# A helical minibinder against ribosomal protein bL25

The target was the large ribosomal subunit protein bL25, with this sequence: MPESITATRRTEFGKGAARRLRRANQIPAVLYGHGTDPVHLSLPWHETFLALKGSANALLELSFDDASELALAKDVQRDPVKGRIEHLDLLLVRRGERVTVEVPIHVVGESAPGTIHTVDMQTLTVHAEATHLPEQITVDVEGLEDGTVVRVSDLVLPSGTDTDVDGEVPVVAISTPRASADDIAADEAAAEAGAEAGATAEGEDEGAEASDED

The starting design was a 91-residue minibinder: MSVEEEVNEFKDELNEIIREDDEADFDDDEKEEIYEKFFDLRTRVNVLIFRAERERIENPGRHGRELRELYRLRDRFNEYLRRLYRKLGLW

Structure prediction before any mutation:
Amino acid sequence: MPESITATRRTEFGKGAARRLRRANQIPAVLYGHGTDPVHLSLPWHETFLALKGSANALLELSFDDASELALAKDVQRDPVKGRIEHLDLLLVRRGERVTVEVPIHVVGESAPGTIHTVDMQTLTVHAEATHLPEQITVDVEGLEDGTVVRVSDLVLPSGTDTDVDGEVPVVAISTPRASADDIAADEAAAEAGAEAGATAEGEDEGAEASDED
Amino acid sequence: MSVEEEVNEFKDELNEIIREDDEADFDDDEKEEIYEKFFDLRTRVNVLIFRAERERIENPGRHGRELRELYRLRDRFNEYLRRLYRKLGLW
């Protein structure tokens, strides 16, 4: 059930209007969508803060002008220092309507011993129904070995969710830190292969001279 | 009007607002008016983004270039807004 917010249509603009709004613990907002002119609203700060706190893509039920509308918090402008919500863009949505949103990637599990995971993609842009938006996309890395790359095509997307992102794009990679035994072994194997190639070249005439391009 | 033409008009309008802000030493009320002009412009950009995103859902492959331009423009607004907020002393 979407959070219900009572909104008021803004009637004051211009000099000092936004400051008076903020002093009254209101957030200036704009509602748009479905080909209508944008509607300028003010929302109560505390209730709005709580509604947005728990979700990256919060769905709100807005009550204004004796009507009720569903809206998606599409763009939240925050003060870069204090994080206060300065302005809010709301996208008018209908049940069954598909929208474009960014959904956070959440990694769970522990990869193989001696390895770490690196998150290459923080969010995935998806298309989903506005009333059934996924809160996150979970990537389980339990037991994954060094050199494993989880790509977009490997993700398990919730029902009704799809994406235009290329399936080959990496999301999470499993690797071994430089100092691990596996990295040391790989480095030693590479060094041995190089030494064998160099020794063969020198042993034939010519090792260093074989690379001396005549 | 095409999405590309609208993007160019938004860029021009943003540059004008920045120029006005740079040329004037405003009182607090005038600073708030510049801030509101900036948000009004940003709202119009977001409306265009929404329209292009909906059309892309219906027709995959549409507006790829235009959406990248619009997202870049939105990021430019966000960068300028952070500078403007500091300049206005609101935080």

The site lay mainly on the target's strands, where Val30, Tyr32 and Leu91 offered nonpolar surface among the polar side chains of Lys74, Asp75, Gln77 and Asp89. To one side was a basic helix bearing Lys15, Arg19 and Arg22. The binder laid its second helix across this surface, with its third helix near target Gln77 and Pro80.

All structures and binding effects described here came from computation, not experiment. Each design was made from, and compared with, the best one so far, called the incumbent.

## Asp29Ser, Glu33Tyr and Ile57Val

The binder was changed by Asp29Ser, Glu33Tyr and Ile57Val, and a large impairment of binding was predicted. In the incumbent's second helix, Asp29 had rested against target Lys15, Ile57 had packed against target Arg98, Val99 and His127, and Glu33 had no lasting partner. The mutant could not be placed reliably. Lost charge or the shorter valine may have mattered, but the effects could not be separated.

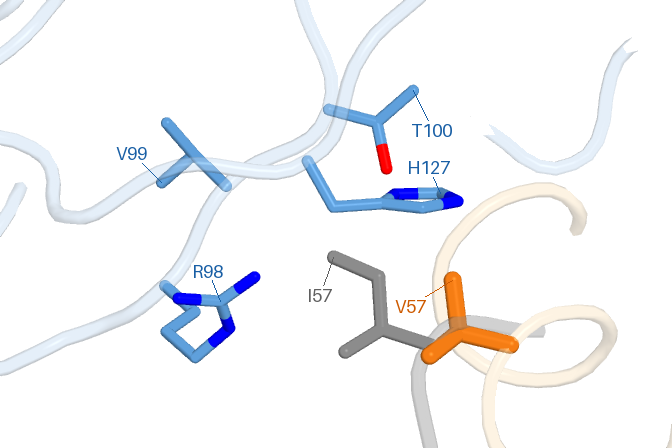
Ile57Val is shown with target Arg98, Val99, Thr100 and His127, with the old side chain gray, the new one orange and target residues blue. In every panel, a dashed line is a polar contact in that particular model; the description keeps to bonds found in a majority of the models.

## Arg82Ile

Introducing Arg82Ile left predicted binding steady. Arg82, in the third helix, had packed against target Pro80, which isoleucine only grazed. Elsewhere, binder Tyr85 gained a hydrogen bond to target Asp79, while binder Arg54 lost one to target His34. These changes may have offset one another, and the incumbent was retained.

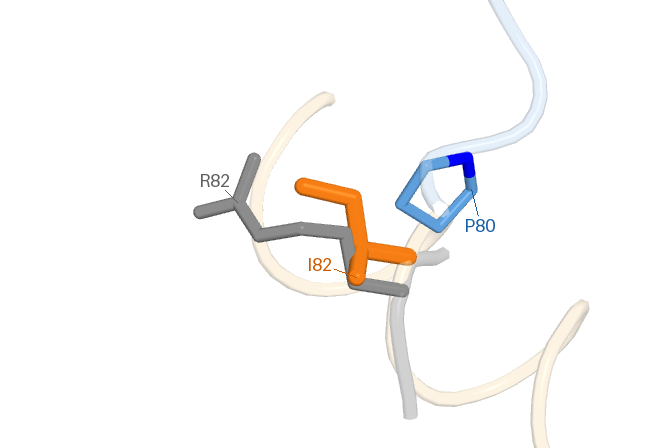
Arg82Ile is shown beside target Pro80.

## Arg74Gln

For Arg74Gln, the computed consequence was that binding worsened sharply. The binder's Arg74, in the third helix, had made no persistent contact with the target, yet the mutant had no dependable pose. The contacts did not explain this, although the positive charge might have helped at longer range.

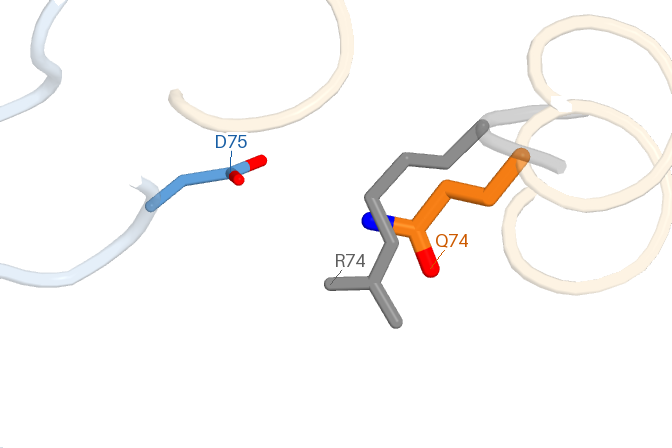
The binder's Arg74Gln is shown with target Asp75.

## Leu81Gln

In the presence of Leu81Gln, modelled binding appeared enhanced. Leucine in the third helix had merely packed against target Gln77, whereas glutamine formed a hydrogen bond with it. An amide can both donate and accept such bonds, which probably made it the better partner. Binder Glu36 also gained a salt bridge to target Arg22, though binder Asn46 lost its packing against target Tyr32. This design became the incumbent.

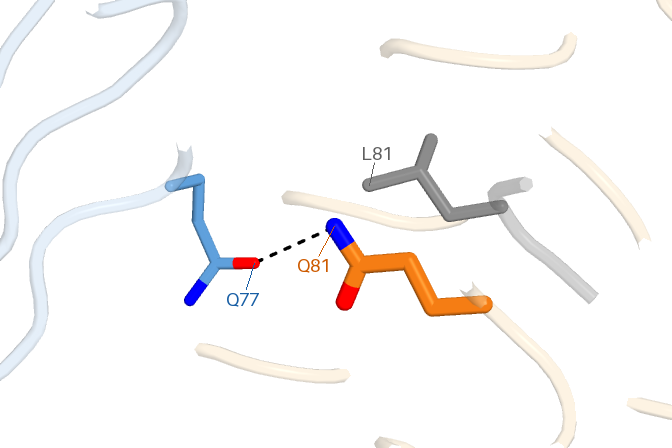
Leu81Gln is shown with target Gln77.

## Phe50Met, Glu53Arg and Arg56Lys

Phe50Met, Glu53Arg and Arg56Lys were made together, and a severe impairment was predicted. Along the second helix, Phe50 had packed against target Leu91, while Glu53 and Arg56 had formed salt bridges with target Lys74 and Asp164, respectively. No trustworthy pose emerged. Placing arginine opposite a lysine was a plausible cause, but so was the loss of the aromatic ring.

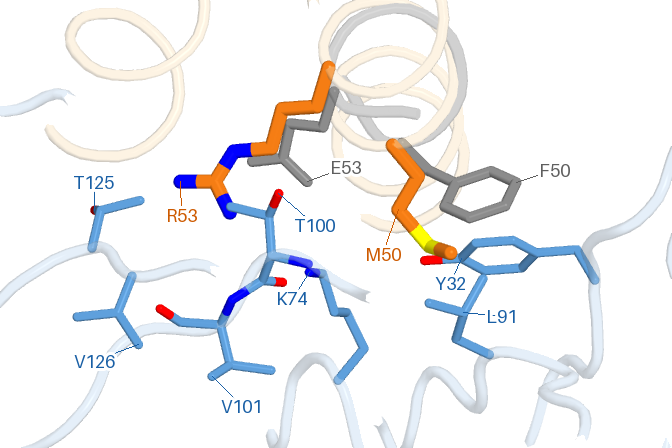
Glu53Arg and Phe50Met are overlaid on the earlier pose, near target Tyr32, Lys74, Leu91 and Thr100.

## Arg54Leu

Introducing Arg54Leu gave looser predicted binding. In the incumbent, this second-helix arginine had lightly touched target His34 and Glu97, and leucine kept only the faint contact with His34. A nonpolar side chain could neither complement the glutamate's charge nor form a hydrogen bond with the histidine, which may explain the decline.

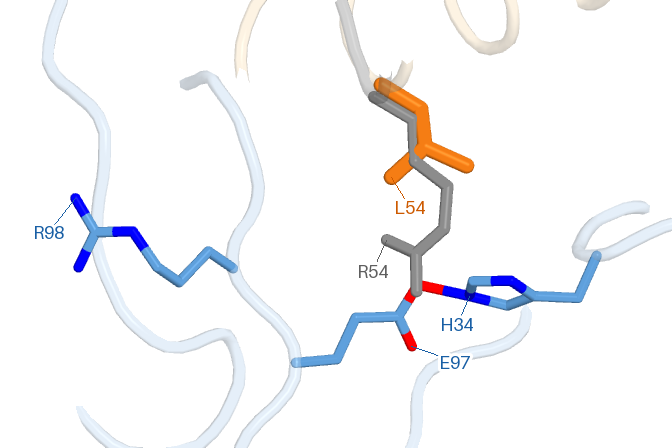
Arg54Leu is shown with target His34, Glu97 and Arg98.

## Arg54Ile

With Arg54Ile, computed binding worsened greatly, and no reliable pose was found. Like leucine, isoleucine removed the charge near target Glu97. It also branches closer to the backbone and suits a helix less well, which might account for the larger penalty. Both results suggested that arginine contributed more than its light contacts implied.

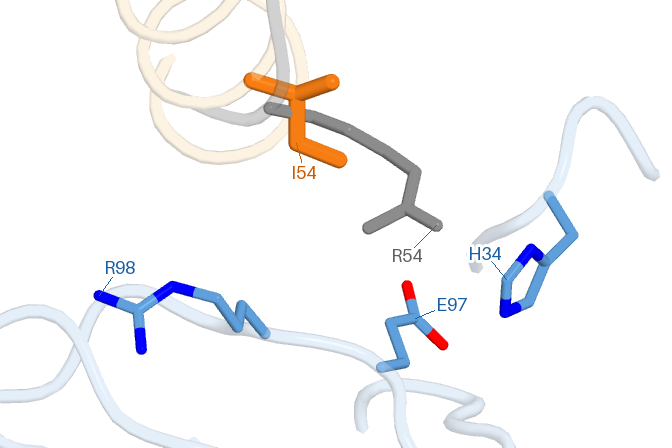
Arg54Ile is overlaid on the earlier pose, with target His34, Glu97 and Arg98.

## Glu30Arg and Tyr35His

In the presence of Glu30Arg and Tyr35His, modelled binding appeared diminished. Binder position 30 had no steady partner before or after. Tyr35, also in the second helix, had packed against target Glu86, while histidine only brushed target Pro80. The pose shifted, and salt bridges to target Arg19 and Arg22 were rearranged or lost. Either the smaller ring or the added positive charge could have been responsible.

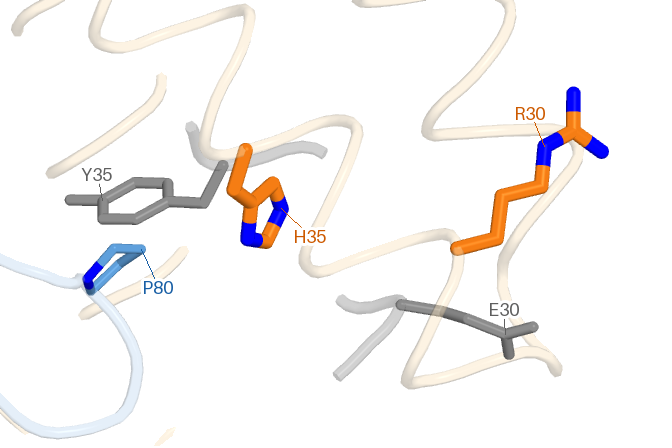
Tyr35His and Glu30Arg are shown with target Pro80, the old binder overlaid on the new pose.

## Asp28Pro

The binder was changed by Asp28Pro, and impaired binding was predicted. Asp28, early in the second helix, had formed a salt bridge with target Arg19; proline made no lasting contact. The distant salt bridges from binder Glu53 and Arg56 also disappeared. Removing an acid beside the target's basic helix, or constraining the backbone, may have unsettled the interface along its length.

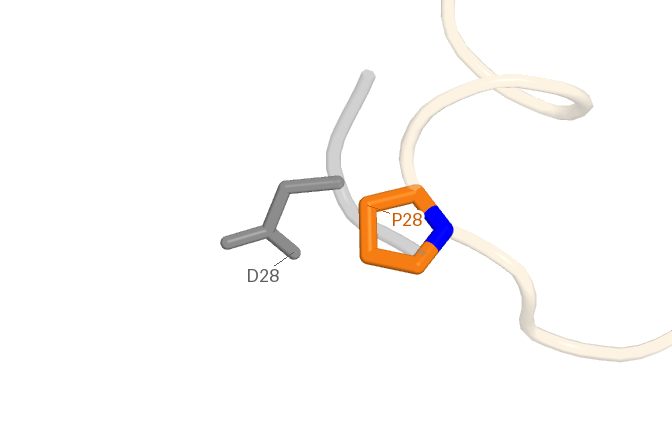
Asp28Pro is shown with the old binder overlaid on the new pose and no target residue near enough to draw.

## Phe39Tyr and Leu90Lys

Introducing Phe39Tyr and Leu90Lys gave tighter predicted binding. In the second helix, tyrosine preserved phenylalanine's packing against target Gln77, Glu86 and His87. In the terminal loop, Leu90 had grazed target Asp79, and lysine instead grazed target Glu86. Both mutations added polarity near polar surface, but the small contact changes did not clearly explain the gain or credit either one. The pair was carried forward.

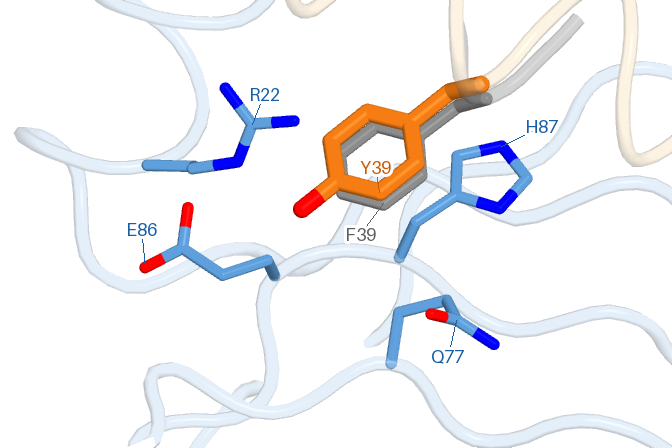
Phe39Tyr is shown with target Arg22, Gln77, Glu86 and His87.

## Arg42Gln

For Arg42Gln, computed binding worsened markedly. Arg42, midway along the second helix, had formed a salt bridge with target Asp75 and packed against target Gln77. The shorter, neutral glutamine scarcely reached either. This single mutation suggested that the charge and reach of arginine were central to recognition.

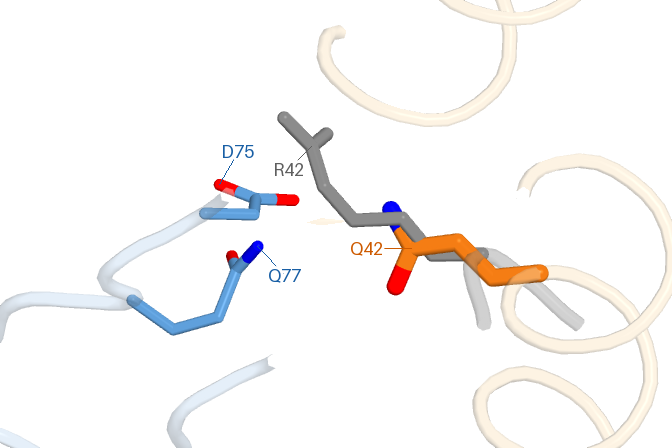
Arg42Gln is shown with target Asp75 and Gln77.

## Thr43Val

In the presence of Thr43Val, modelled binding appeared enhanced. The neighboring Thr43 had packed against target Val30 and formed a hydrogen bond with target Asp89. Valine, similar in shape but with a methyl in place of the hydroxyl, gave up that bond and packed against target Val30 and Tyr32. Nonpolar contact seemed to be worth more here than the hydrogen bond. This design became the incumbent.

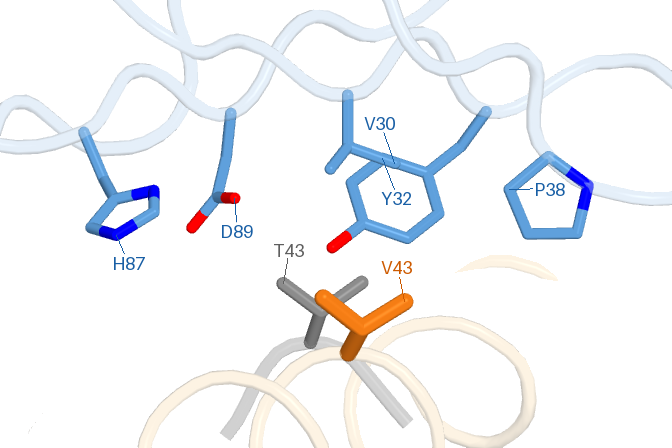
Thr43Val is shown with target Val30, Tyr32, Pro38, His87 and Asp89.

## Phe50Ile, Glu53Ala and Arg54Asn

The binder was changed by Phe50Ile, Glu53Ala and Arg54Asn, and a large impairment was predicted. Phe50 had packed against target Tyr32, Lys74 and Leu91, and Glu53 had paired with that lysine. In this incumbent, Arg54 had formed a salt bridge with target Glu97 and hydrogen bonds to target His34 and nearby backbone. The mutant had no credible pose. All the replacements were smaller and probably left this stretch poorly filled, though none could be singled out.

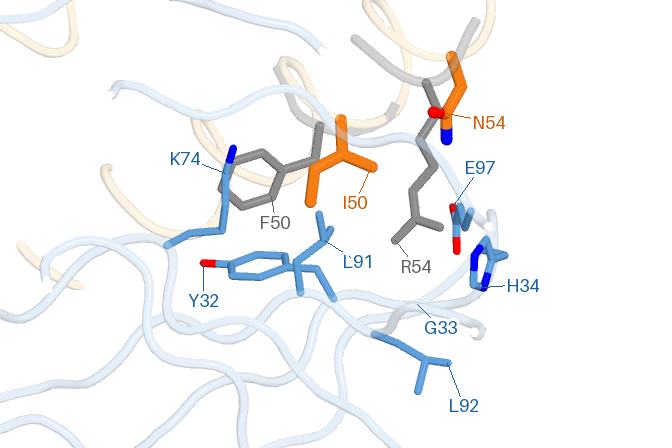
Arg54Asn and Phe50Ile are overlaid on the earlier pose, near target Tyr32, His34, Lys74, Leu91 and Glu97.

## Glu32Asp

Introducing Glu32Asp left predicted binding essentially steady. Glu32, in the second helix, had packed against target Arg19 and formed a salt bridge with target Arg22. In a shifted pose, aspartate paired with Arg19, packed against target Lys15 and formed a hydrogen bond to the backbone of target Gly16. The basic patch apparently offered alternative partners for an acid of either length. The incumbent was retained.

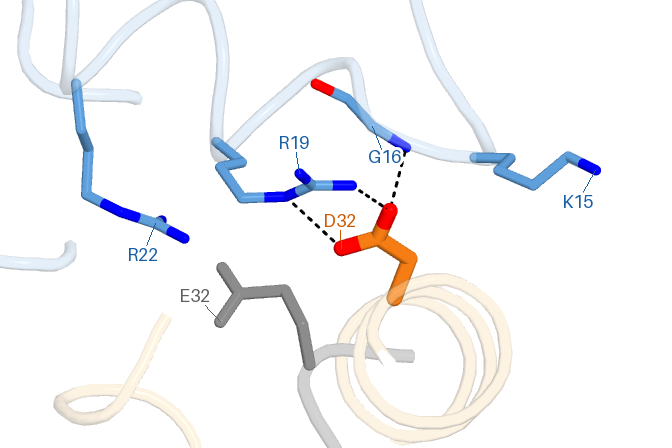
Glu32Asp is shown with target Lys15, Gly16, Arg19 and Arg22.

## Asp28Glu, Asn46Met and Lys90Ile

With Asp28Glu, Asn46Met and Lys90Ile, computed binding improved. Asp28 had by then only brushed target Arg19, while the longer glutamate formed a salt bridge with target Lys15. Methionine exchanged Asn46's hydrogen bonds to target Tyr32 and Asp89 for packing against both. Lys90 had no steady partner, whereas isoleucine settled against target Lys15, Ala18 and Arg19, whose hydrocarbon portions can support nonpolar contact. The pose also shifted, so the gain could be credited only to the set, which was carried forward.

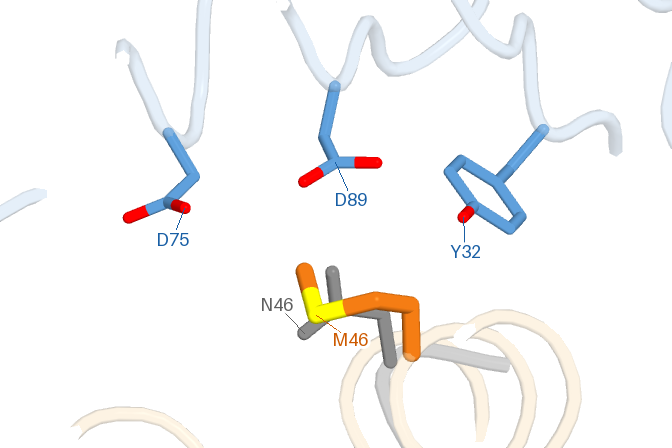
Asn46Met is shown with target Tyr32, Asp75 and Asp89.

## Glu32Leu, Glu53Asn and Leu88Met

In the presence of Glu32Leu, Glu53Asn and Leu88Met, modelled binding appeared greatly diminished. Glu32 had packed against target Lys15, Glu53 had paired with target Lys74, and the backbone of third-helix Leu88 had formed a hydrogen bond with target Arg19. The mutant could not be positioned with confidence. Removing acids that faced lysines was a reasonable explanation, although no mutation was isolated.

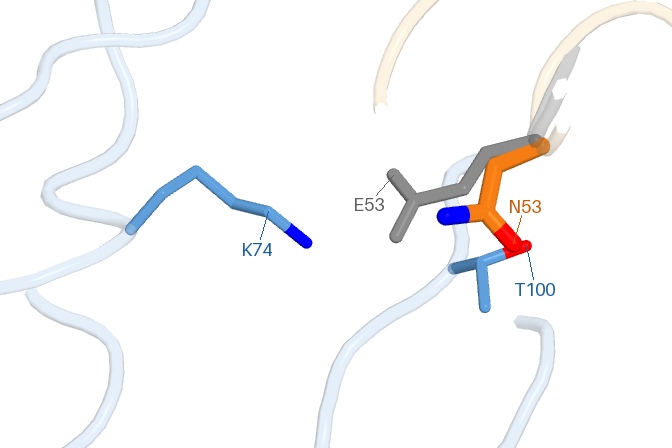
Glu53Asn is shown with target Lys74 and Thr100.

## The final design and the preferences of the site

The best design overall combined Asp28Glu, Phe39Tyr, Thr43Val, Asn46Met, Leu81Gln and, by way of lysine, Leu90Ile. It had a confidently modelled interface and was predicted to bind far better than the starting design.

Its sequence was: MSVEEEVNEFKDELNEIIREDDEADFDEDEKEEIYEKFYDLRVRVMVLIFRAERERIENPGRHGRELRELYRLRDRFNEYQRRLYRKLGIW

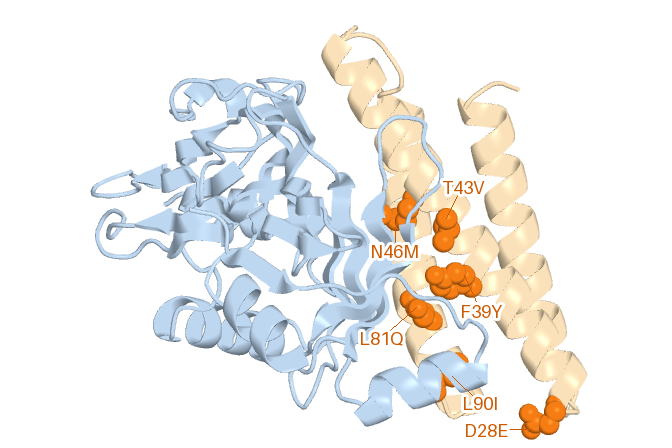
The final complex is shown with the target pale blue, the binder pale orange and side chains differing from the start as orange spheres.

The predictions favored a nonpolar center on the binder's second helix. Val43, Met46, Val47 and Phe50 covered target Pro38, Tyr32 and Leu91, and Ile57 packed by target Val99. At the edges, they favored Gln81 as a hydrogen-bonding partner for target Gln77. Tyr39 against target His40 and Ile90 against the basic helix also fitted, though both arrived with other mutations.

Around this center, the predictions favored complementary charge. Single mutations supported arginine at binder position 42, facing target Asp75 and Asp89, at position 54, near target His34, and at position 74, which in the final model paired with target Glu102. Acids suited binder positions 28 and 32, beside the basic helix. Binder Glu53 paired with target Lys74, and every design that replaced it fared much worse, although it was never changed alone.

The predictions argued against glutamine at binder positions 42 and 74, leucine or isoleucine at 54, proline at 28, and wholesale changes around Phe50 and Glu53.